Fitting a nanobody to Holdemania aspartate kinase

A leucine on a loop of aspartate kinase from Holdemania lay among the hydrophobic side chains of a designed nanobody. Nearby strands, loops and helices of this target completed the site.

Target sequence: MEICVIKFGGTSLKEEAARNRAVRLIRRLIPEMKVIAVVSAMGRYPDPYATDTLMSLAKYLTPQQRDRLVSAGEMISTLVINSLCRQNGILSDTLSTQELGIITNDHYGEAEVLTVTTGKLLEKLDHCDCLIVPGYQGITLDHEITTLGRGGSDYTAMLLAQALGLEDVYILTDVSGIYEADPKQNPDARHWDEIDYDQMLKMIDAGARVMQRQSILFAREHQLRVWVGSSLQVGKGTWIQSCEDSER

Starting nanobody: EVQLVESGGGLVQPGRSLTLSCAASGFTFSSSGLTWYRQAPGKQRELVAFISSAKIYYADSVKGRFTISRDNAKNSIYLQMNSLRPEDTALYYCAAFIEEIGGTSLSKLYWGQGTQVTVSS

Predicted structure:
């Protein structure tokens, strides 16, 4: 059975309609694939379960305690999406942070990944069609929860795809891929159907905010093809990959 | 039974070098994550270095001075410690991160007993 890793961003999970669209996408894939759904905390500040909203609830925590607090957002999202999957007849299950296998150092808030283990993930995936996993986080060698910093859920999806030996990873967000300028501010902005890793890094260095530099560096290092598209608008997206023609 | 035995600790002067060794048995060595930790008096245990087939990592406090290596044929890991400082004084532990597949067990660290390193003039 072929495996697909898909990351759902916070805006892709914010409202019931958005969550239902995510579940319908998963359902369409299942006859042919097993799905690993990497989920972010629902919404953005001040939405009740967003990462920054959770962080605002308690200001006098150690970095370790803060990571524990903010990681709860993804845990909530995994359970909410799992409940919807089951309501829609999908044989689904979840992983806890401890089961996820993303092992980090103890730099809370900006943890560095040491290794990724897949044994528990694969064991659970043998018994379901969709496995819903928390993004943004890992665990130290001593089982303390860490977070991976900005863009951590995209990075989570890439880490899992690479550790499983997959060629592709799918990132769903609130935009239909990569544009040369913000399409809401510039409707004539060019959409990229395909962009090379180095060109994507240049855009990030010039201020583009679609993806974090760390994630693109990782994808380039491992030649992981990254699809970026919208959960809100069907069909259009961008492949980030090596391009045969490097003339730009 | 997983066993990890450290050796090579001792008393050294600042600026000098020391090599720690750890002999391992009872698990699949080549596929495991292998570590050195240290614990100074009154402080929490900290990760010093990590090595796997895919990655080598060093804590910022030792980067550029310490080198982790392994010998799969001898089931041994090493920590070469150069330019030692008094703040490197600690009990140094070898540990193996072993993935538990199947059942309800989670992956965990297995620890050696430690070897003392003391850096003083």
């Amino acid at each position: 059975m072929e495996i697909c890793v898909i990351k759902f961003g916070g805006t892709s999970l914010k409202e019931e309609a958005a969550r239902n669209r995510a579940v319908r996408l998963i359902r369409r894939l299942i006859p042919e694939m097993k799905v690993i759904a990497v989920v972010s905390a629902m919404g953005r500040y001040p939405d009740p379960y967003a990462t920054d909203t959770l962080m605002s609830l308690a200001k006098y925590l150690t970095p370790q305690q803060r990571d524990r607090l903010v990681s709860a957002g993804e845990m909530i999202s995994t359970l909410v999406i799992n409940s919807l999957c089951r309501q829609n007849g999908i044989l689904s299950d979840t992983l806890s942070t401890q089961e996820l296998g993303i092992i980090t150092n103890d730099h809370y808030g900006e943890a560095e990944v040491l290794t990724v283990t897949t044994g528990k993930l694969l064991e659970k995936l043998d018994h379901c069609d969709c496995l819903i996993v928390p993004g943004y986080q890992g665990i130290t060698l001593d089982h303390e929860i860490t977070t991976l910093g900005r863009g951590g859920s995209d990075y989570t999806a890439m880490l899992l795809a690479q550790a499983l030996g997959l060629e592709d990873v799918y990132i769903l967000t609130d935009v239909s891929g990569i544009y040369e300028a913000d399409p809401k501010q510039n409707p004539d902005a060019r959409h990229w159907d395909e962009i090379d890793y180095d060109q994507m890094l240049k855009m990030i260095d010039a201020g583009a905010r679609v993806m974090q530099r760390q994630s693109i560096l990782f994808a380039r290092e491992h030649q992981l093809r990254v699809w970026v598209g919208s959960s809100l608008q069907v069909g259009k997206g961008t492949w980030i990959q090596s391009c045969e023609d490097s003339e730009r | 039974e997983v066993q990890l035995v450290e050796s090579g600790g001792g008393l050294v002067q600042p600026g000098r070098s020391l090599t720690l060794s750890c002999a391992a048995s009872g698990f699949t060595f080549s596929s495991s994550g292998l570590t050195w930790y240290r614990q100074a008096p009154g402080k929490q245990r900290e990760l010093v270095a990590f090595i796997s087939s895919a990655k080598i990592y060093y804590a910022d406090s030792v980067k550029g001075r310490f080198t982790i290596s392994r010998d799969n044929a001898k089931n041994s890991i090493y920590l070469q410690m150069n330019s030692l400082r008094p703040e490197d004084t600690a009990l140094y532990y070898c540990a193996a991160f072993i993935e538990e597949i199947g059942g309800t067990s989670l992956s965990k660290l297995y620890w050696g007993q430690g070897t003392q390193v003391t850096v003083s003039s």

All structures and outcomes here were computed from models of the interface rather than measured. Numbering is sequential along each chain.

That leucine, target Leu141, met binder Leu47 in the framework, Phe50 in CDR2, and Phe97 and Leu109 in CDR3. CDR2 also covered target Glu112 to Thr115, while CDR3 reached target Gly119 and Lys120. Each candidate was made from the incumbent, the best design so far, and replaced it only if predicted to be better.

The first candidate, K55L, was a predicted loss for binding. In CDR2, Lys55 had lain along target Glu112, Val113 and Leu114 and formed a salt bridge with Glu112. The shorter, uncharged leucine reached only Leu114, suggesting that lysine's length and charge were useful.

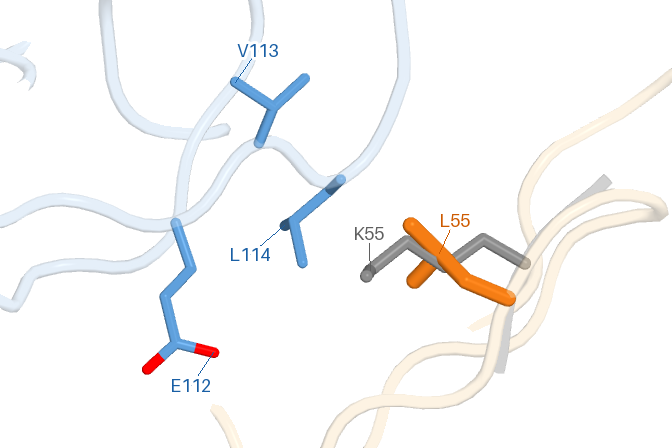
K55L beside target Glu112, Val113 and Leu114, with the old side chain gray, the new one orange and target residues blue. These views use one predicted model apiece and draw its polar contacts as dashes; the discussion ignores those that don't recur across predictions.

When F97S+E99N+G103R+L106H was applied to CDR3, binding was expected to weaken sharply. Binder Phe97 had covered target Ile103 and Leu141, and binder Leu106 had rested against target Gln98 and Glu99. The binder's own Glu99 and Gly103 had hydrogen-bonded to target Gly119 and Lys120, respectively. The candidate could not be placed reliably, so no single mutation could be blamed.

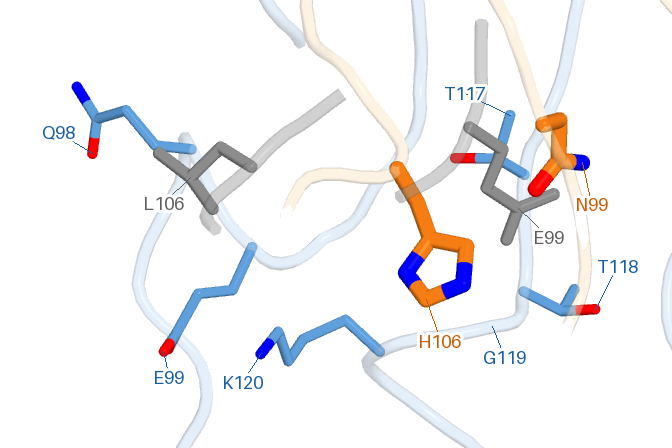
L106H and E99N laid onto the earlier design's pose, near target Gln98, Glu99 and Thr117 to Lys120.

With Y57F+F97M+S105W+K108Y in place, predicted binding was far weaker than for the incumbent. Phenylalanine at CDR2 position 57 lacked the hydroxyl for a hydrogen bond to target Asn105. In CDR3, methionine replaced the ring against target Ile103 and Leu141, and large aromatics replaced residues that had grazed target Lys120 and His143. No dependable complex emerged to separate these effects.

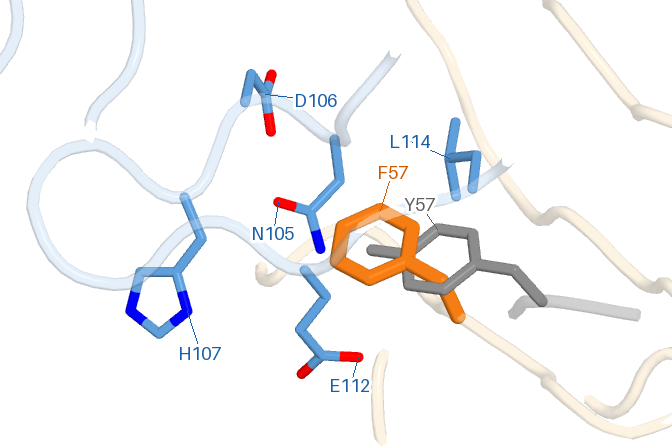
Y57F near target Asn105, Glu112 and Leu114.

The S52D+I101Y+L106N+S107F combination seemed to do little to predicted binding. Binder Asp52 gained a hydrogen bond to target Thr115, Tyr101 met target Gly119 and Lys120, and Asn106 bonded to the backbone of target Glu99. Binder Phe107 traded a backbone hydrogen bond for packing against target Ile103, Ile139, Leu141 and His143. However, binder Lys55 lost its salt bridge and binder Glu99 its hydrogen bond. Gains and losses plausibly cancelled, and the incumbent stayed.

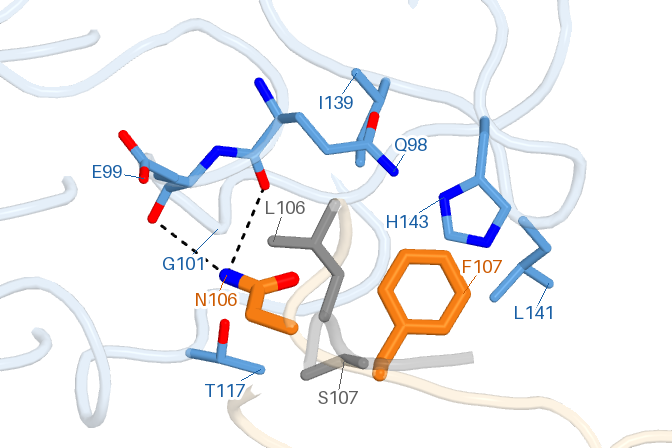
L106N and S107F near target Glu99, Ile139, Leu141 and His143.

The complex bearing E99D was modelled as looser than the incumbent's. One methylene shorter, binder Asp99 still touched target Thr117 but no longer bonded to the backbone of target Gly119. The bond from binder Gly103 to target Lys120 also disappeared. Since the charge was unchanged, reach probably mattered.

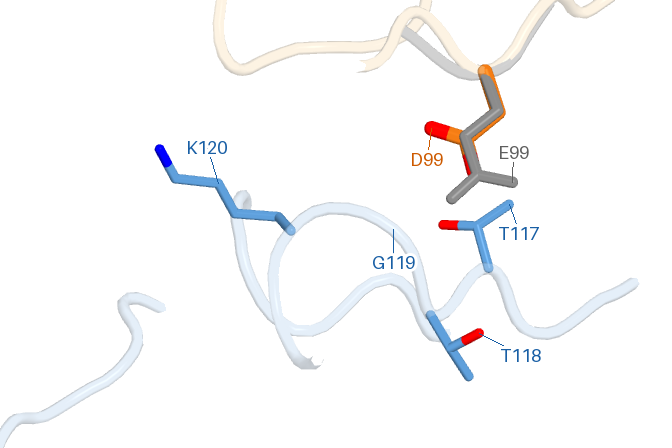
E99D beside target Thr117 to Lys120.

E99H+L106R amounted to a large predicted loss for binding. Histidine replaced the carboxylate that had bonded to target Gly119, and arginine put a charge where leucine had packed against target Gln98 and Glu99. Although arginine beside a glutamate might look attractive, no trustworthy arrangement was found to support such a pairing.

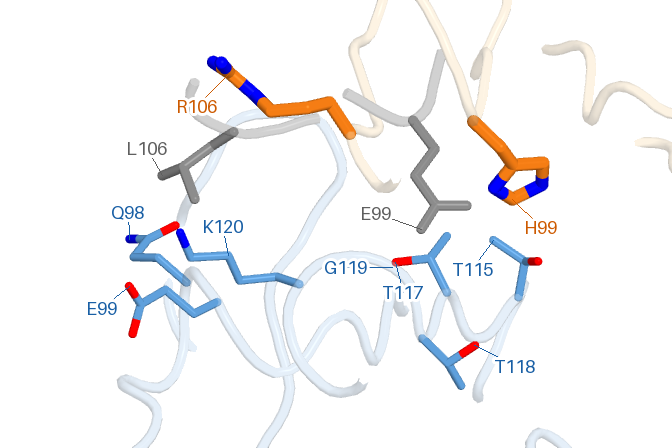
E99H and L106R near target Gln98, Glu99, Thr117 and Gly119.

Once G103Y+S105Y+S107P+K108Y was introduced, the hold on the target was expected to weaken. Binder Tyr103 touched target Gly119 and binder Pro107 touched target Ile103, but both positions lost their backbone hydrogen bonds, and binder Glu99 lost its bond to Gly119. The tyrosines at 105 and 108 found no lasting partner. The added bulk apparently did not repay the lost polar contacts.

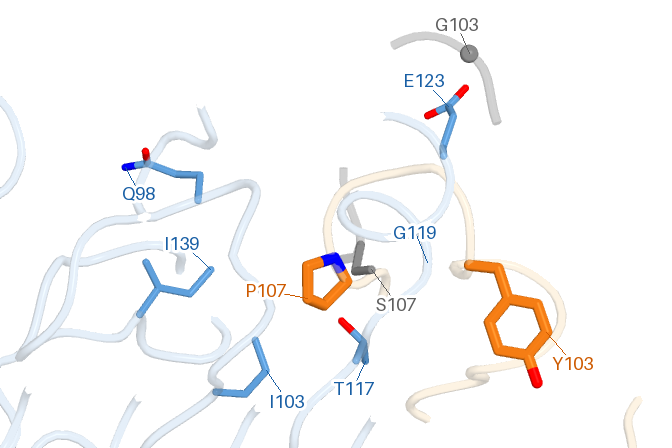
S107P and G103Y near target Ile103, Thr117 and Gly119.

With Y57L alone, computed binding was far weaker than for the incumbent. Binder Tyr57 had spread across target Asn105, Glu112 and Leu114 while hydrogen-bonding to Asn105. Leucine offered neither a flat ring nor a hydroxyl, and the position of the nanobody became uncertain, suggesting that this tyrosine was an anchor.

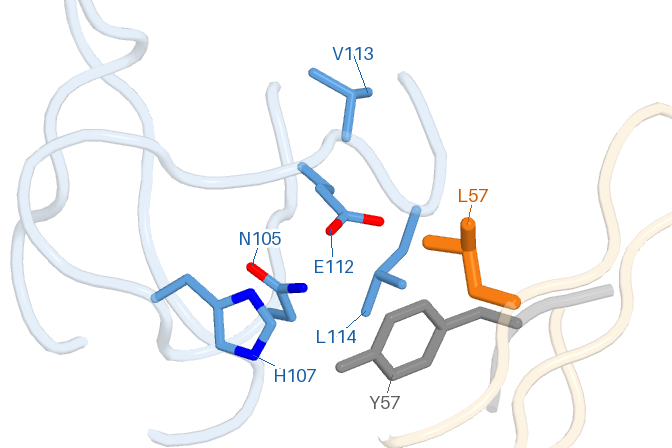
Y57L beside target Asn105, Glu112 and Leu114.

The Y57E+G102D+G103A+S107R mutations appeared to hurt predicted binding badly, and they yielded no reliable structure of the complex. Replacing Tyr57 with a carboxylate near target Glu112 might have been enough. However, CDR3 also lost two flexible glycines near target Lys120 and gained an arginine where serine had met target His143.

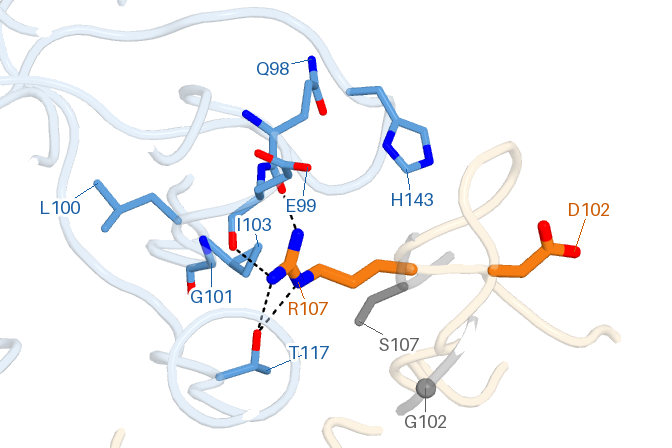
S107R and G102D with target Gln98 to Gly101, Ile103, Thr117 and His143.

The complex bearing F97L was predicted to be about as tight as the incumbent's, and the candidate was set aside. Leucine contacted target Ile103 and Leu141 just as phenylalanine had, so this aliphatic patch did not appear to require an aromatic partner.

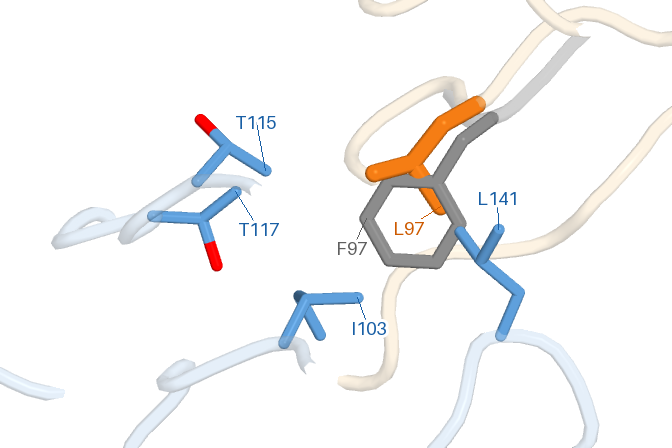
F97L beside target Ile103 and Leu141.

S107P counted as a predicted gain for binding, and this candidate became the incumbent. Binder Pro107 retained the backbone hydrogen bond to target His143 and added packing against target Thr117, although binder Gly103 lost its bond to target Lys120. The proline ring may also have stiffened CDR3. The earlier loss with this same mutation therefore probably arose from the accompanying tyrosines.

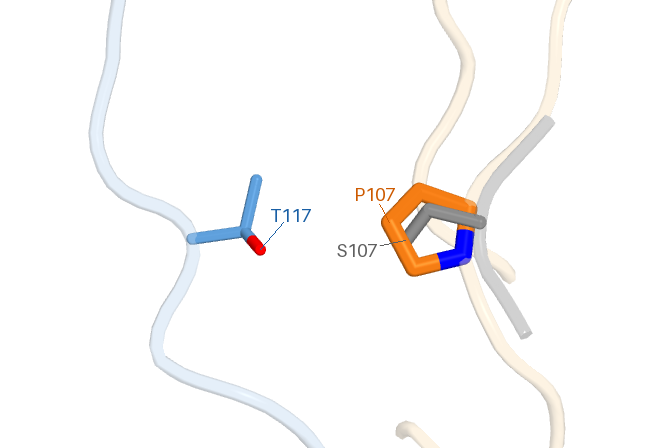
S107P beside target Thr117.

When L34M was applied, binding was expected to persist essentially unchanged. Neither leucine nor methionine at this CDR1 position made sustained contact with the target, and the mutation was not kept.

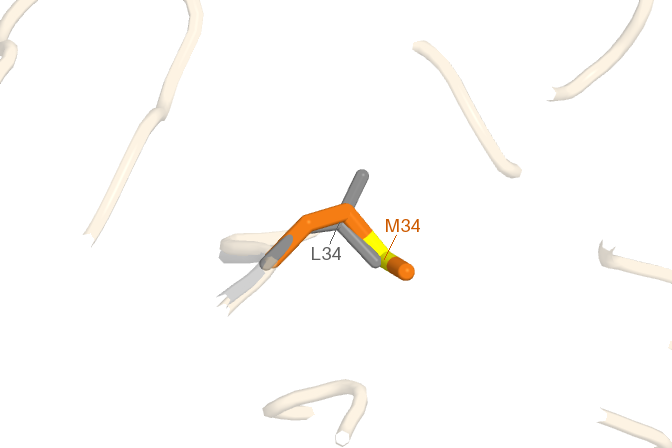
L34M, with no target residue close enough to be drawn.

With F97L+E100D+T104D+S105Y in place, modelled binding was stronger than for the incumbent, and all four mutations were carried forward. Binder Ser105 had lacked a steady partner, whereas Tyr105 lay against Gly119, Lys120 and Glu123 of a target helix and made a backbone-to-backbone hydrogen bond with Lys120. Binder Asp100 stayed clear of the target, and Asp104 only brushed Lys120. Binder Leu97 kept target Leu141 but not Ile103, framework Tyr37 reached Leu141 as Phe50 left it, and binder Leu106 left target Gln98. Tyr105 offered the likeliest explanation, although it was never tested alone.

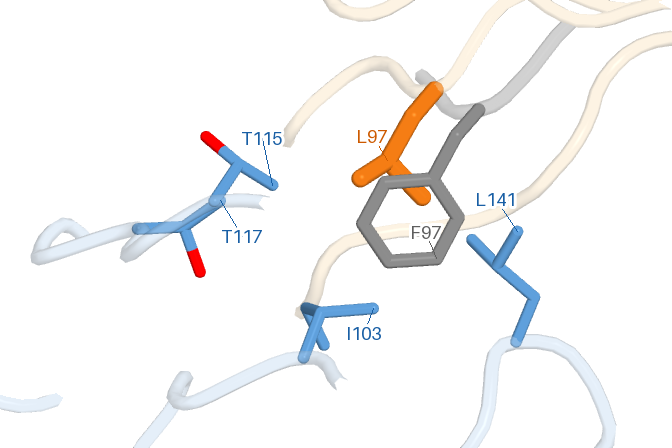
F97L among target Ile103, Thr115, Thr117 and Leu141.

The F50I+L97I+D104N+L109F set seemed to damage predicted binding severely. Binder Phe50 had covered target Leu114 and Thr115, while Leu97 and Leu109 had met target Leu141. Their replacements were still hydrophobic but differed in branching or size, and Asn104 removed a charge near target Lys120. Poor shape matching was plausible, but there was no credible model of the complex to confirm it.

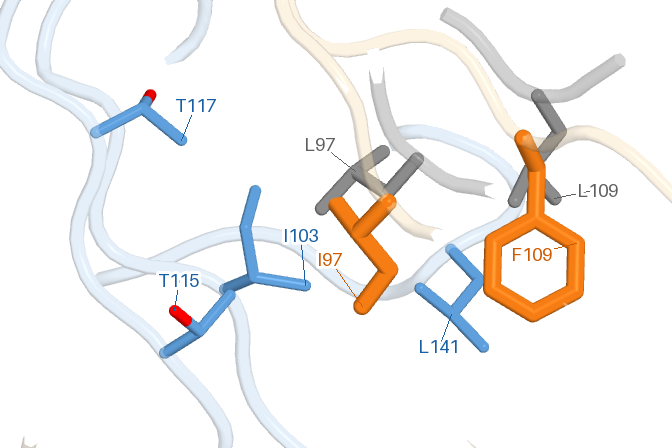
L97I and L109F near target Ile103, Thr115, Thr117 and Leu141.

The complex bearing S32A+G33P was computed to be tighter, and this candidate became the incumbent. Neither CDR1 position had made steady contact before, and afterward only Pro33 skimmed target Thr115. The contacts did not explain the gain, though exchanging glycine for proline may have steadied the loop.

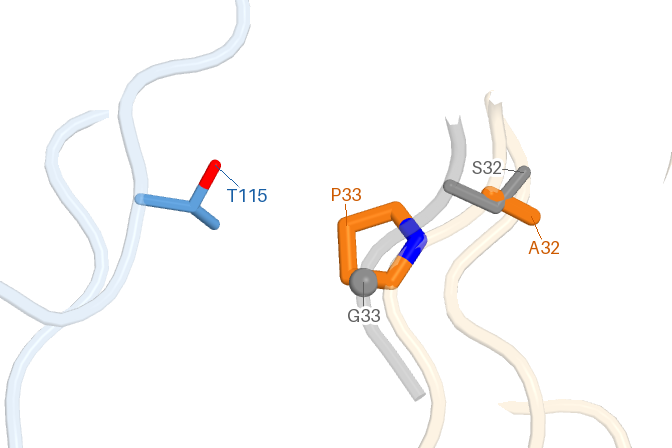
G33P and S32A near target Thr115.

D104Y registered as a predicted loss for binding. Aspartate and tyrosine both made only marginal contact with target Lys120, leaving the cause unclear. A longer-range attraction between the acid and that lysine may have been lost.

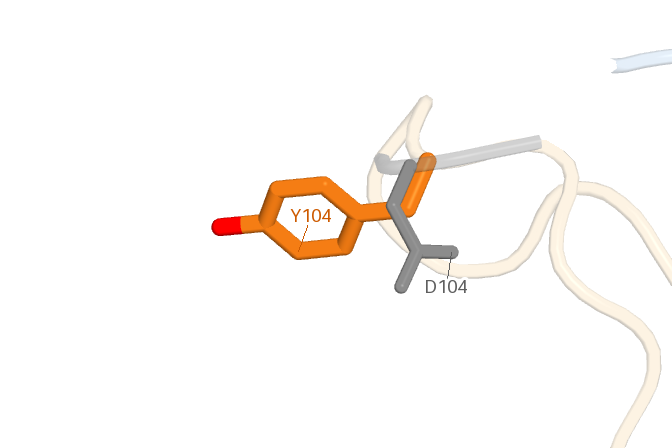
D104Y, with no target residue near enough to be drawn.

When F50A+Y105H was applied, binding was expected to weaken greatly. Binder His105 preserved tyrosine's contacts with the target helix, whereas Ala50 kept target Leu114 but lost Thr115. Nearby, binder Tyr57 left target Glu112 and bonded to target Asp106, binder Ser52 bonded to the Leu114 backbone, and binder Pro33 settled against Thr115. These shifts pointed toward the missing Phe50 ring, although histidine could not be cleared.

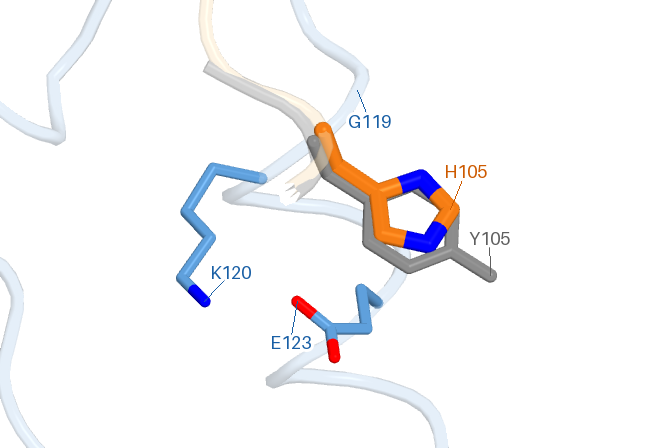
Y105H beside target Gly119, Lys120 and Glu123.

The best design overall therefore carried S32A+G33P+F97L+E100D+T104D+S105Y+S107P. It was predicted to bind far better than the starting nanobody, with a confidently modelled interface.

Final nanobody: EVQLVESGGGLVQPGRSLTLSCAASGFTFSSAPLTWYRQAPGKQRELVAFISSAKIYYADSVKGRFTISRDNAKNSIYLQMNSLRPEDTALYYCAALIEDIGGDYLPKLYWGQGTQVTVSS

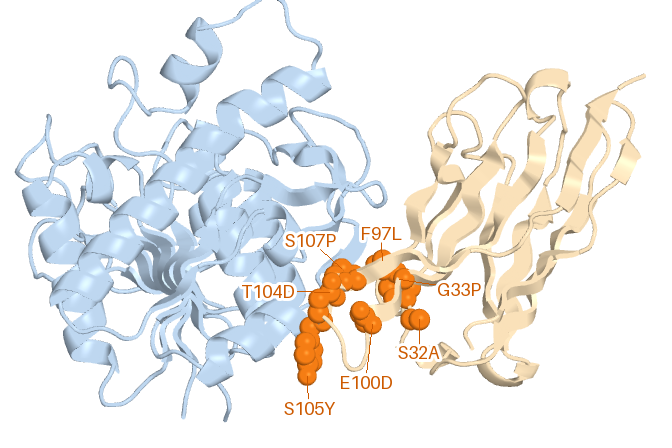
The whole final complex, with the target pale blue, the binder pale orange and side chains that differ from the start as orange spheres.

The predictions favored a binder that surrounded target Leu141 with hydrophobic side chains, here Tyr37, Leu47, Leu97 and Leu109, with phenylalanine also acceptable at 97. Beside them, framework Arg45 formed a salt bridge with target Asp142. Over target Leu114 they favored aromatic rings at binder positions 50 and 57, most clearly Tyr57, with Lys55 pairing with target Glu112. In CDR3 they favored a glutamate at 99 long enough to reach the backbone of target Gly119, a proline at 107 against target Thr117, and, as part of a combination, Tyr105 along the target helix next to Asp104. Ala32 and Pro33 were favored as a pair. They argued against leucine at 55 or 57, a shorter acid at 99 and tyrosine at 104, and, less directly, against shrinking Phe50 or reshaping several hydrophobic contacts at once.